Shaping a nanobody against a putative quinol monooxygenase

A phenylalanine sits on one helix of this target, with greasy side chains nearby and charged ones around the edges. The protein is a putative quinol monooxygenase from Thermodesulfobacteriota, possibly just one domain of it, and the binder was a 116-residue nanobody. Every structure and binding outcome here was estimated by computer, and none was measured.

Target: MNNNLVFTVQFDIKPEYISIFEKSLLHILNNMSAEDTFVSCYLDKNLSNETRYILYEIWNEPSVEAFIENQGSKEYRTEFNENIDNWTSSEKKVTMLAPVQEWHK

Starting nanobody: EVQLVESGGGQVETGGSLRLSCQASGSTYGINSVAWFRQRPGKEREFVATIDRLLGLETYGSSVKGRFTISRDNAKSTVYLQMNSLKPEDTAVYYCYAKLKHGESWGQGTQVTVSS

In silico complex, binder last:
Amino acid sequence: MNNNLVFTVQFDIKPEYISIFEKSLLHILNNMSAEDTFVSCYLDKNLSNETRYILYEIWNEPSVEAFIENQGSKEYRTEFNENIDNWTSSEKKVTMLAPVQEWHK
Amino acid sequence: EVQLVESGGGQVETGGSLRLSCQASGSTYGINSVAWFRQRPGKEREFVATIDRLLGLETYGSSVKGRFTISRDNAKSTVYLQMNSLKPEDTAVYYCYAKLKHGESWGQGTQVTVSS
Repeated sequence: MNNNLVFTVQFDIKPEYISIFEKSLLHILNNMSAEDTFVSCYLDKNLSNETRYILYEIWNEPSVEAFIENQGSKEYRTEFNENIDNWTSSEKKVTMLAPVQEWHK
Repeated sequence: EVQLVESGGGQVETGGSLRLSCQASGSTYGINSVAWFRQRPGKEREFVATIDRLLGLETYGSSVKGRFTISRDNAKSTVYLQMNSLKPEDTAVYYCYAKLKHGESWGQGTQVTVSS
């Protein structure tokens, strides 16, 4: 049974901060992709609103609490976490998901 | 080391509102989540609300959901508890709690009294 933790994160970014946001976020994503519990992540922009970013994250973690305990104090997240509220035009939106089915080629 | 200081308690009439503050100091980078607990007279400490550092997910105890809101201001290292539609049964000492990767920290508490 697939018991992965699955969630999306939506960011709405002020246009003047897009470059620094992307740089800081990619620093996190590159580092987190090497974590033992990391499974996958997609980072996409909304085609109709190019200031809106969506991440789809899959982690081999037994719970949200375990994920936060393992990831919450990672050094590579510090700069982003300290600045993200200044870069966004609205609060980020996190949606927890339950896996139903997946297909891969 | 992390120290937590609560403020904003006091007396309020039924139906009123209060906002509690919890200011963190010390090695605050290690905090994974901040929560509010309360201890009603003659009862054990009970969970009120929590907010995590990484995702910002908010969880509420069933008796306060819809009336209380937890929030944070990272620039001030402060977490708030907005308490609306207060009832006499909300009378308690409210404690701030921080969960760290290794260990935990508790505040000293602030009294909230809701009069009939």

Numbering runs straight along each chain, with no antibody scheme. The phenylalanine is the target's F67, and the nanobody initially approached it with CDR2 leucines L54 and L55. All swaps were in the nanobody. Each design was built on and compared with the reference, meaning the best design up to that point.

1. With N32W, D52Y and L57I, the nanobody was predicted to bind far more loosely. In CDR2, D52 had rested against the target's I68, and L57 against V64, V94 and M96, while N32 in CDR1 only grazed the surface. No reliable pose emerged. Two much larger side chains may have crowded the interface, but no single swap could be blamed.

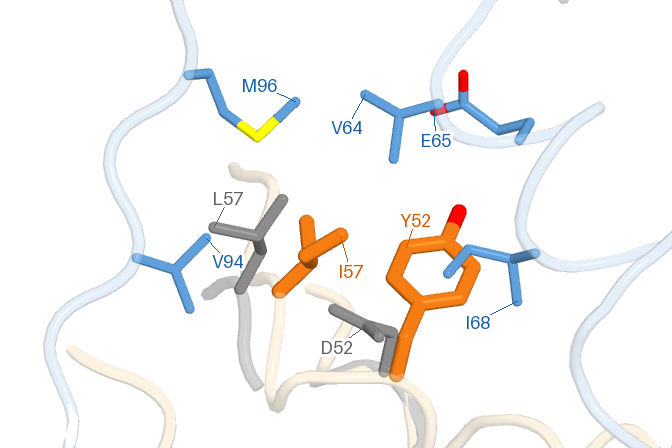
L57I and D52Y near the target's V64, I68, V94 and M96, with old side chains gray, new ones orange and target residues blue. Here and below, any dashes link polar atoms that lie close in one sampled model; the description keeps to bonds found in a majority of the models.

2. With Y29I, L54E and K101Q introduced, predicted affinity fell sharply. Y29 in CDR1 had hydrogen-bonded to the target's E82, L54 had lain against F67, Q71, G72 and R77, and K101 in CDR3 had made only glancing contact. The variant found no convincing placement. Isoleucine cannot make tyrosine's hydrogen bond, and burying a glutamate beside F67 was probably costly.

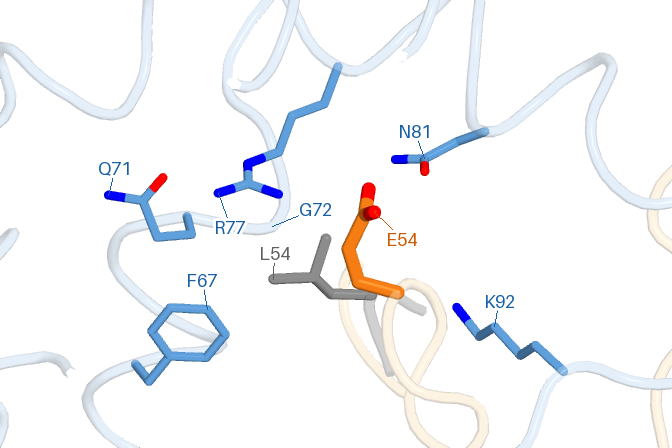
L54E laid onto the earlier pose, near the target's F67, Q71, G72 and R77.

3. For the D52S, L57R and K101R variant, binding was expected to drop far below the reference. The model could not place it confidently. Serine offered the target's I68 little to lean on, and arginine put a charge where L57 had met V64, V94 and M96, so either could have contributed.

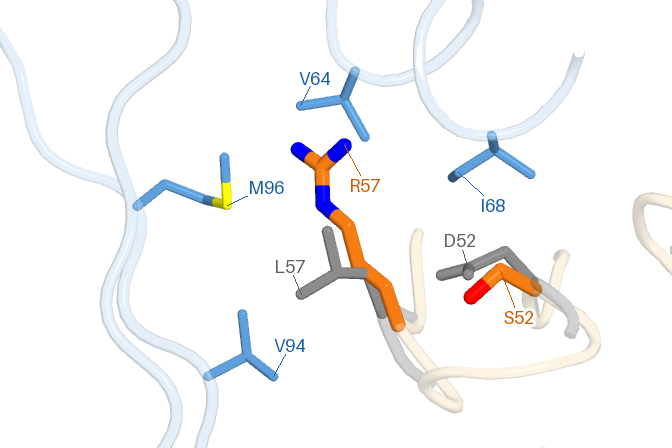
L57R and D52S laid onto the earlier pose, near the target's V64, I68, V94 and M96.

4. Introducing T28I, G56N and L57H was predicted to raise binding, and this design became the reference. H57 kept the target's V64 but gave up V94 and M96. N56 brushed K92, where glycine had made no steady contact, and position 28 stayed clear of the target. New hydrogen bonds joined the nanobody's N32 to the target's S73, and the backbone of its R53 to K92. The gain may have come from the loops settling differently.

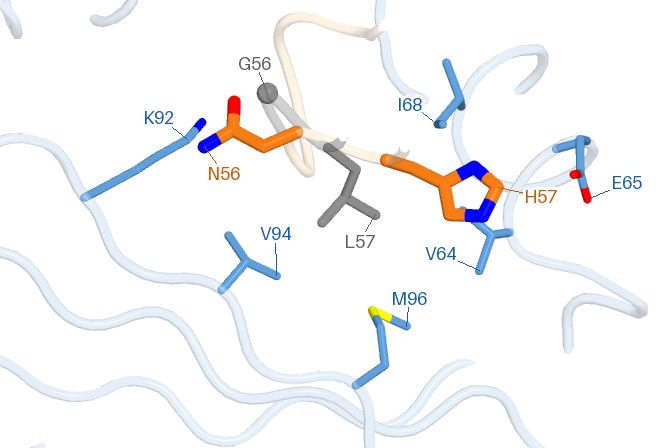
L57H and G56N near the target's V64, E65, K92, V94 and M96.

5. Should Y29G, L54I and L55Q be adopted, the prediction ran, the target would be held far more weakly. No trustworthy pose remained. L55 had nestled among the target's F7, F67 and V94, a poor setting for a polar amide. Isoleucine also moved the branch point of the side chain beside F67, and glycine removed the ring that had leaned on E82.

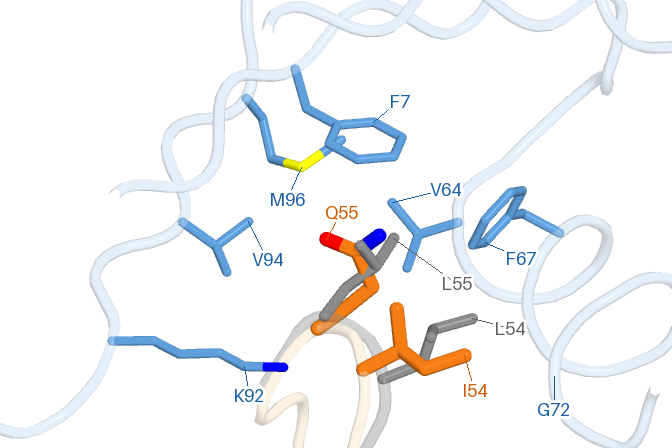
L55Q and L54I near the target's F7, F67, G72 and V94.

6. Carrying N56G, H57P and H102K, the nanobody was modelled as a much looser binder, with no dependable pose. N56 had skimmed the target's K92 and H57 had touched V64, while H102 in CDR3 had no lasting contact. A flexible glycine next to a rigid proline may have reshaped CDR2.

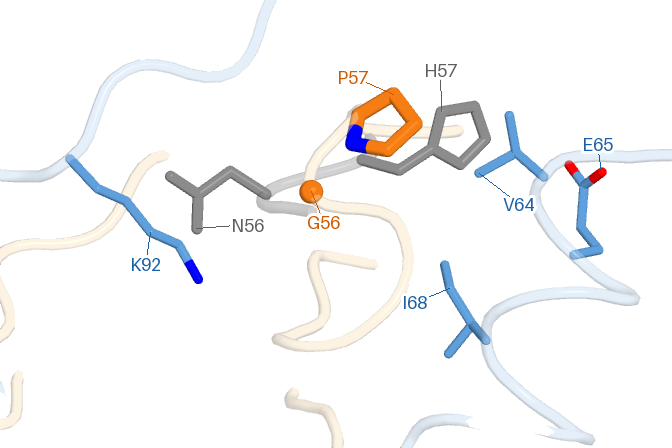
H57P and N56G laid onto the earlier pose, near the target's V64, E65, I68 and K92.

7. With Y29L and L55F in place, computed affinity fell steeply, and the complex could not be modelled with confidence. Phenylalanine kept position 55 hydrophobic, but its flat ring may not have fitted where leucine met the target's F7, F67 and V94. The loss of Y29's ring against E82 could also have mattered.

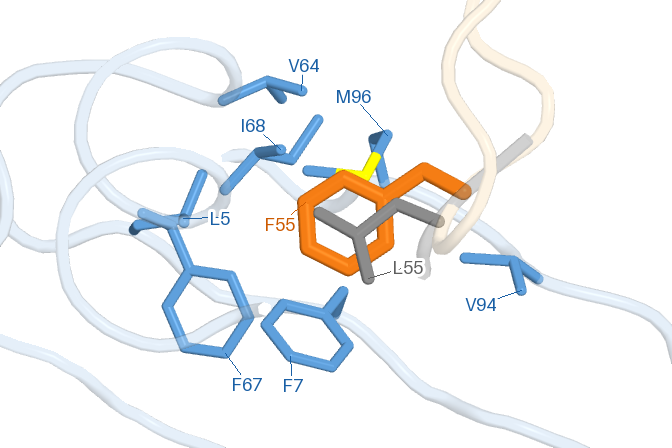
L55F near the target's F7, V64, F67 and V94.

8. Once N32E, N56G and H57L were made, binding was expected to decrease. E32 kept the hydrogen bond to the target's S73, and L57 reached M96 as well as V64. However, G56 no longer touched K92, and the nanobody's R53 lost its backbone bond to that lysine. Since this restored the original residues at 56 and 57, it hinted that the asparagine and histidine pair was worth more than extra greasy contact.

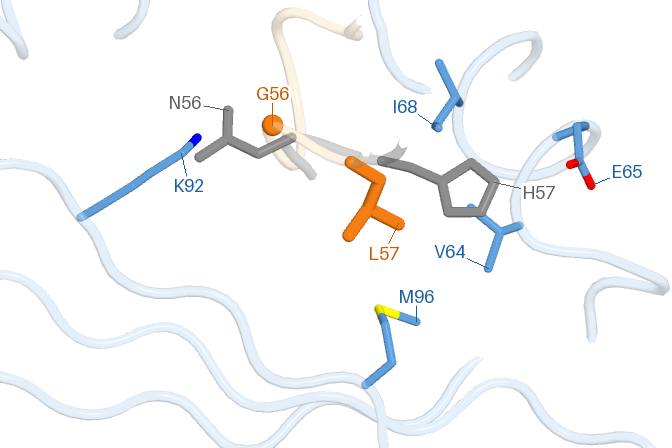
H57L and N56G near the target's V64, K92 and M96.

9. Introducing Y29N, D52F and R53K raised predicted binding, making this the new reference. K53 kept arginine's hydrogen bonds to the target's K92 and the backbone of N81, and added a salt bridge to D85. F52 offered I68 a nonpolar ring in place of a charge, and N29 lay against E82 and D85. The nanobody's N56 now hydrogen-bonded to both the side chain and backbone of K92, although its N32 and L54 each lost a hydrogen bond. Better-matched chemistry at 52 and 53 was a plausible cause, but neither was tested alone.

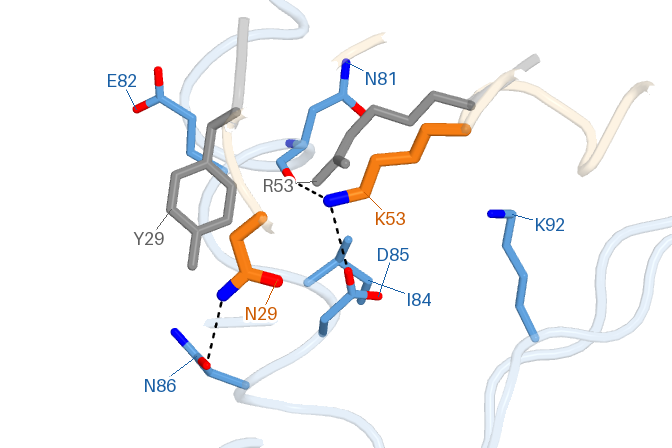
R53K and Y29N near the target's N81, E82, D85 and K92.

10. If K53R, L55F and N56D were taken up, the target was expected to be held much more weakly. No credible pose was found. The swaps replaced the lysine paired with the target's D85 and the asparagine bonded to K92. Aspartate might seem a good partner for K92, but its side chain cannot donate a hydrogen bond to a backbone carbonyl. The bulky ring at 55 was again a suspect.

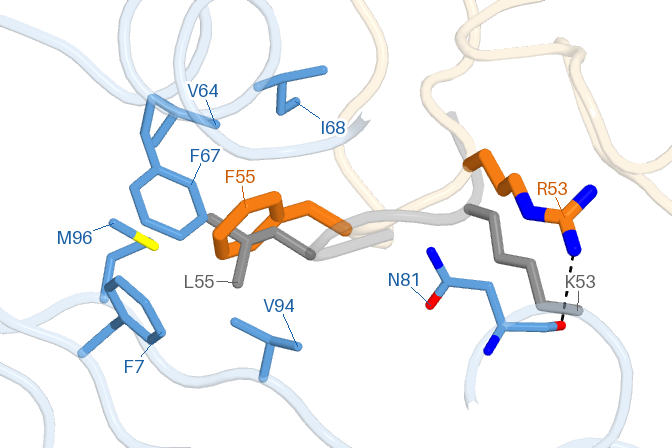
L55F and K53R near the target's F7, F67, N81 and V94.

11. With N32Q and L54M, the nanobody was predicted to bind more tightly, and this design took over as the reference. L54 had by then been touching the target's F67 and I68, and M54 kept both while reaching G72 and R77. Q32 only grazed S73, and the nanobody's framework residue N74 lost its hydrogen bond to D85. Methionine's long, flexible chain seemed the likelier source of the gain.

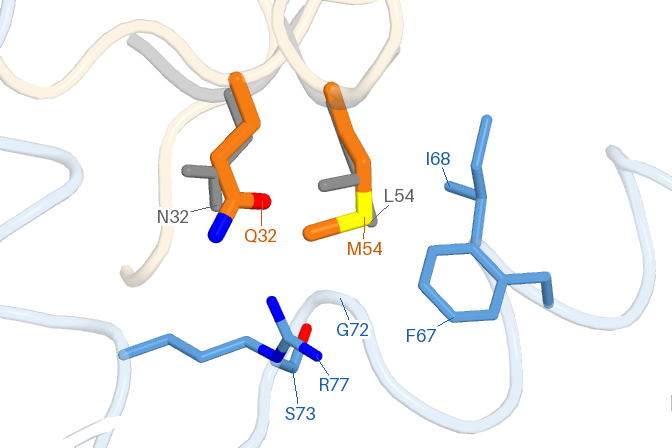
L54M and N32Q near the target's F67, I68, G72, S73 and R77.

12. With I28T and E58T introduced, predicted affinity held roughly steady, and the reference stayed. Neither position made lasting contact with the target before or after. This suggested that T28I had been a passenger in design 4.

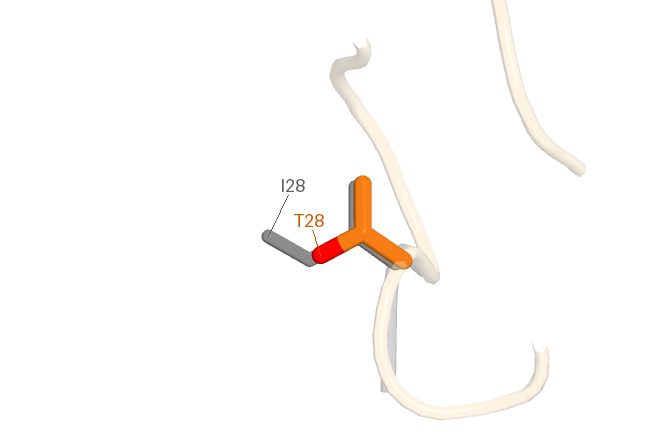
I28T, with no target residue close enough to be drawn.

13. For the F52L, L55M and K101Q variant, binding was expected to decrease greatly. L52 still touched the target's I68, and M55 added V64, I68 and M96 to leucine's partners. Q101, however, lost the salt bridge that K101 had by then formed with E75. That loss or the smaller side chain at 52 may have hurt, and wider contact at 55 did not necessarily mean a better fit.

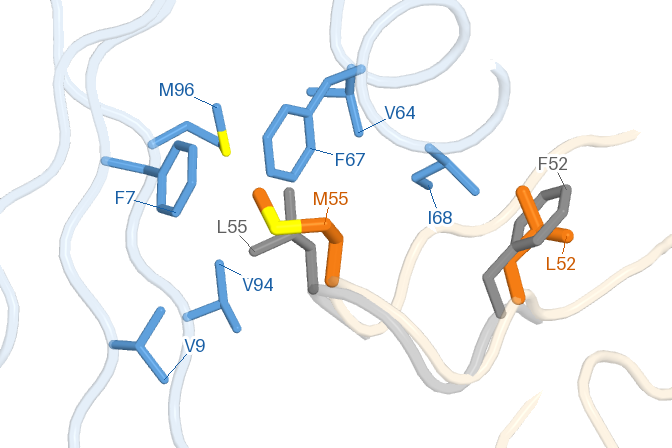
L55M and F52L near the target's F7, V64, F67, I68, V94 and M96.

14. Introducing N29Y, K53Y and M54L was predicted to lower binding. Y53 kept its backbone bond to the target's K92 but lost the links to N81 and D85. L54 fell short of G72 and R77, and the nanobody's N56 lost its hydrogen bonds to K92. Y29 settled against the target's E82 and N86, and the nanobody's framework R72 paired with D85, but these gains apparently did not cover the losses.

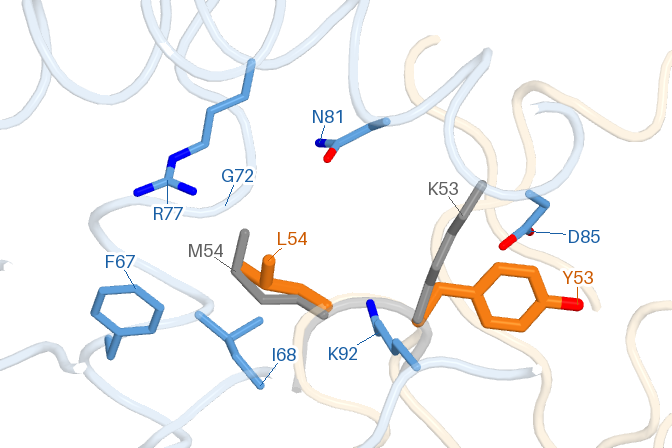
M54L and K53Y near the target's F67, G72, R77, N81 and D85.

15. Should Q32E, L55D and T59A go in, the model indicated, the target would be gripped far more weakly. It gave no reliable pose. Q32 and T59 had only brushed the target's S73 and E65. That left L55D as the main suspect, since it put a charge among F7, F67 and V94.

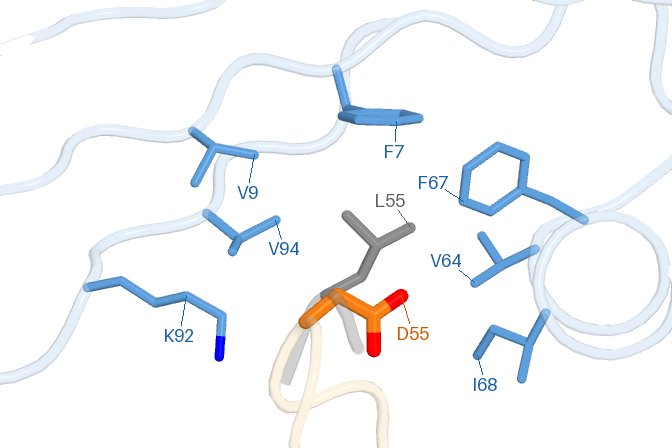
L55D laid onto the earlier pose, near the target's F7, F67 and V94.

16. Bearing N29Y, G30S and K53G, the nanobody was predicted to bind much more loosely and could not be placed with confidence. N29 and G30 had contributed little direct contact. Glycine at 53 removed the side chain that reached the target's N81 and D85, which was the most obvious explanation.

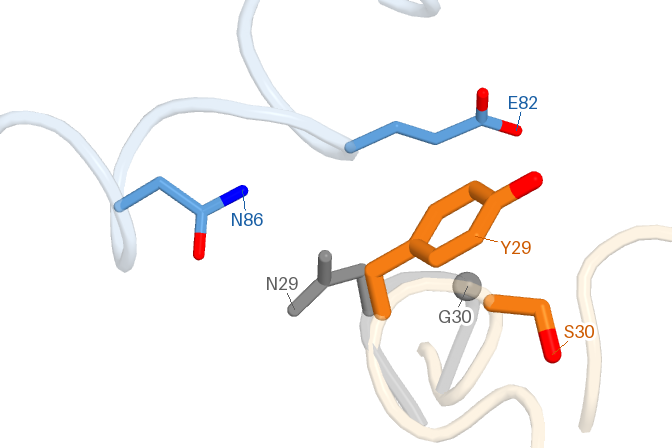
N29Y and G30S laid onto the earlier pose, near the target's E82 and N86.

17. With N29K, M54F and N56F introduced, computed affinity dropped sharply, leaving no convincing pose. N29 had merely skimmed the target. A rigid ring at 54 may have been unable to follow methionine's path from the target's F67 to R77, and a ring at 56 could not make asparagine's side-chain hydrogen bonds at K92.

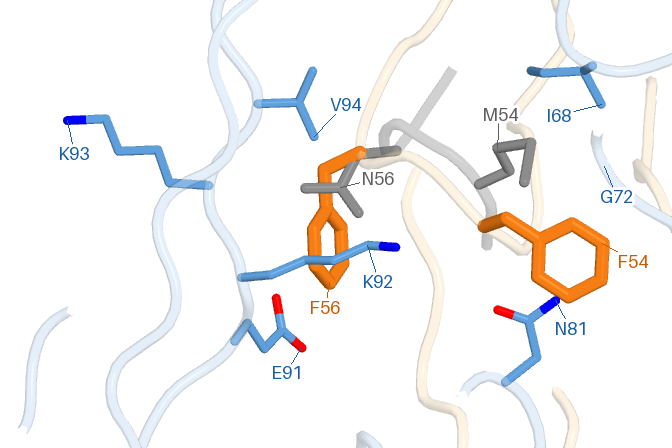
M54F and N56F near the target's I68, G72, K92 and V94.

18. Once G30N, Q32S and L55W were made, binding was expected to fall far below the reference. Neither N30 nor S32 held any contact. W55 added the target's V64 and I68 to leucine's partners, but the nanobody shifted, and its K53 lost its bonds to N81, D85 and K92. The large indole probably pushed the loop out of position.

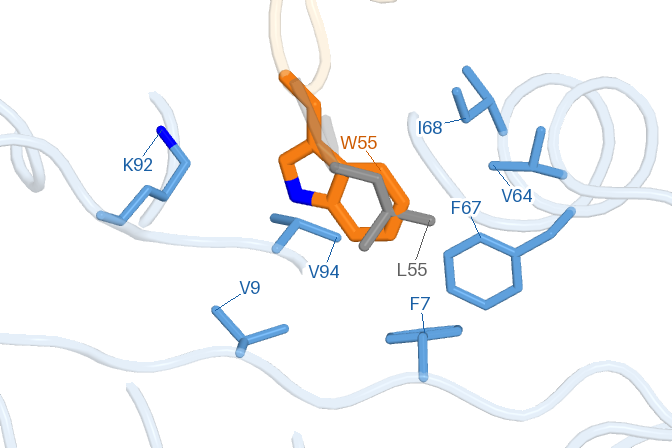
L55W near the target's F7, V64, F67, I68 and V94.

The best overall was design 11, which carried T28I, Y29N, N32Q, D52F, R53K, L54M, G56N and L57H. It was predicted to bind far better than the starting nanobody, although its modelled interface was only moderately confident.

Final nanobody: EVQLVESGGGQVETGGSLRLSCQASGSINGIQSVAWFRQRPGKEREFVATIFKMLNHETYGSSVKGRFTISRDNAKSTVYLQMNSLKPEDTAVYYCYAKLKHGESWGQGTQVTVSS

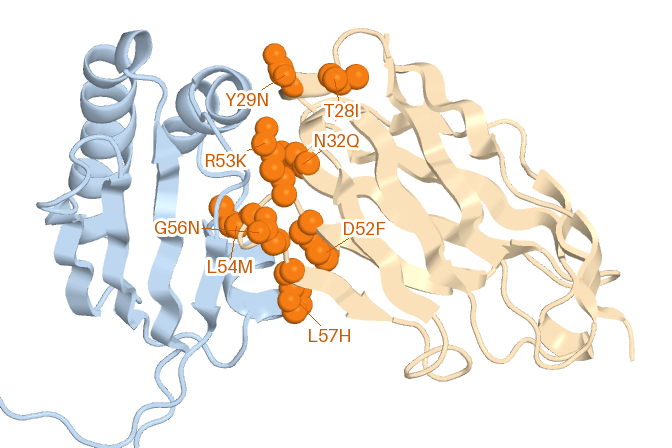
The final complex, with the target pale blue, the nanobody pale orange and side chains that differ from the start shown as orange spheres.

For this target, the predictions favored a CDR2 with a closely fitted hydrophobic center. That meant leucine at 55 against the target's F7, F67 and V94, flexible methionine at 54 across F67, I68, G72 and R77, and phenylalanine at 52 on I68. Around that center they favored polar partners: lysine at 53 for the target's D85 and N81 backbone, asparagine at 56 for K92, and histidine at 57, which finally lay against V64 and I68 and hydrogen-bonded to E65. The nanobody's K101 paired with the target's E75, and its framework R72 and N74 met E91. Positions 28 and 58 looked tolerant.

The predictions argued against acidic or aromatic side chains at 54, giving up the positive charge at 53, and replacing L55, where every substitute, whether polar, charged or hydrophobic, came with a large predicted loss. Because swaps always came in groups, these preferences remain inferences. Overall, the models favored a snug fit around the target's F67 that preserved the surrounding polar bonds over simply touching more of the target.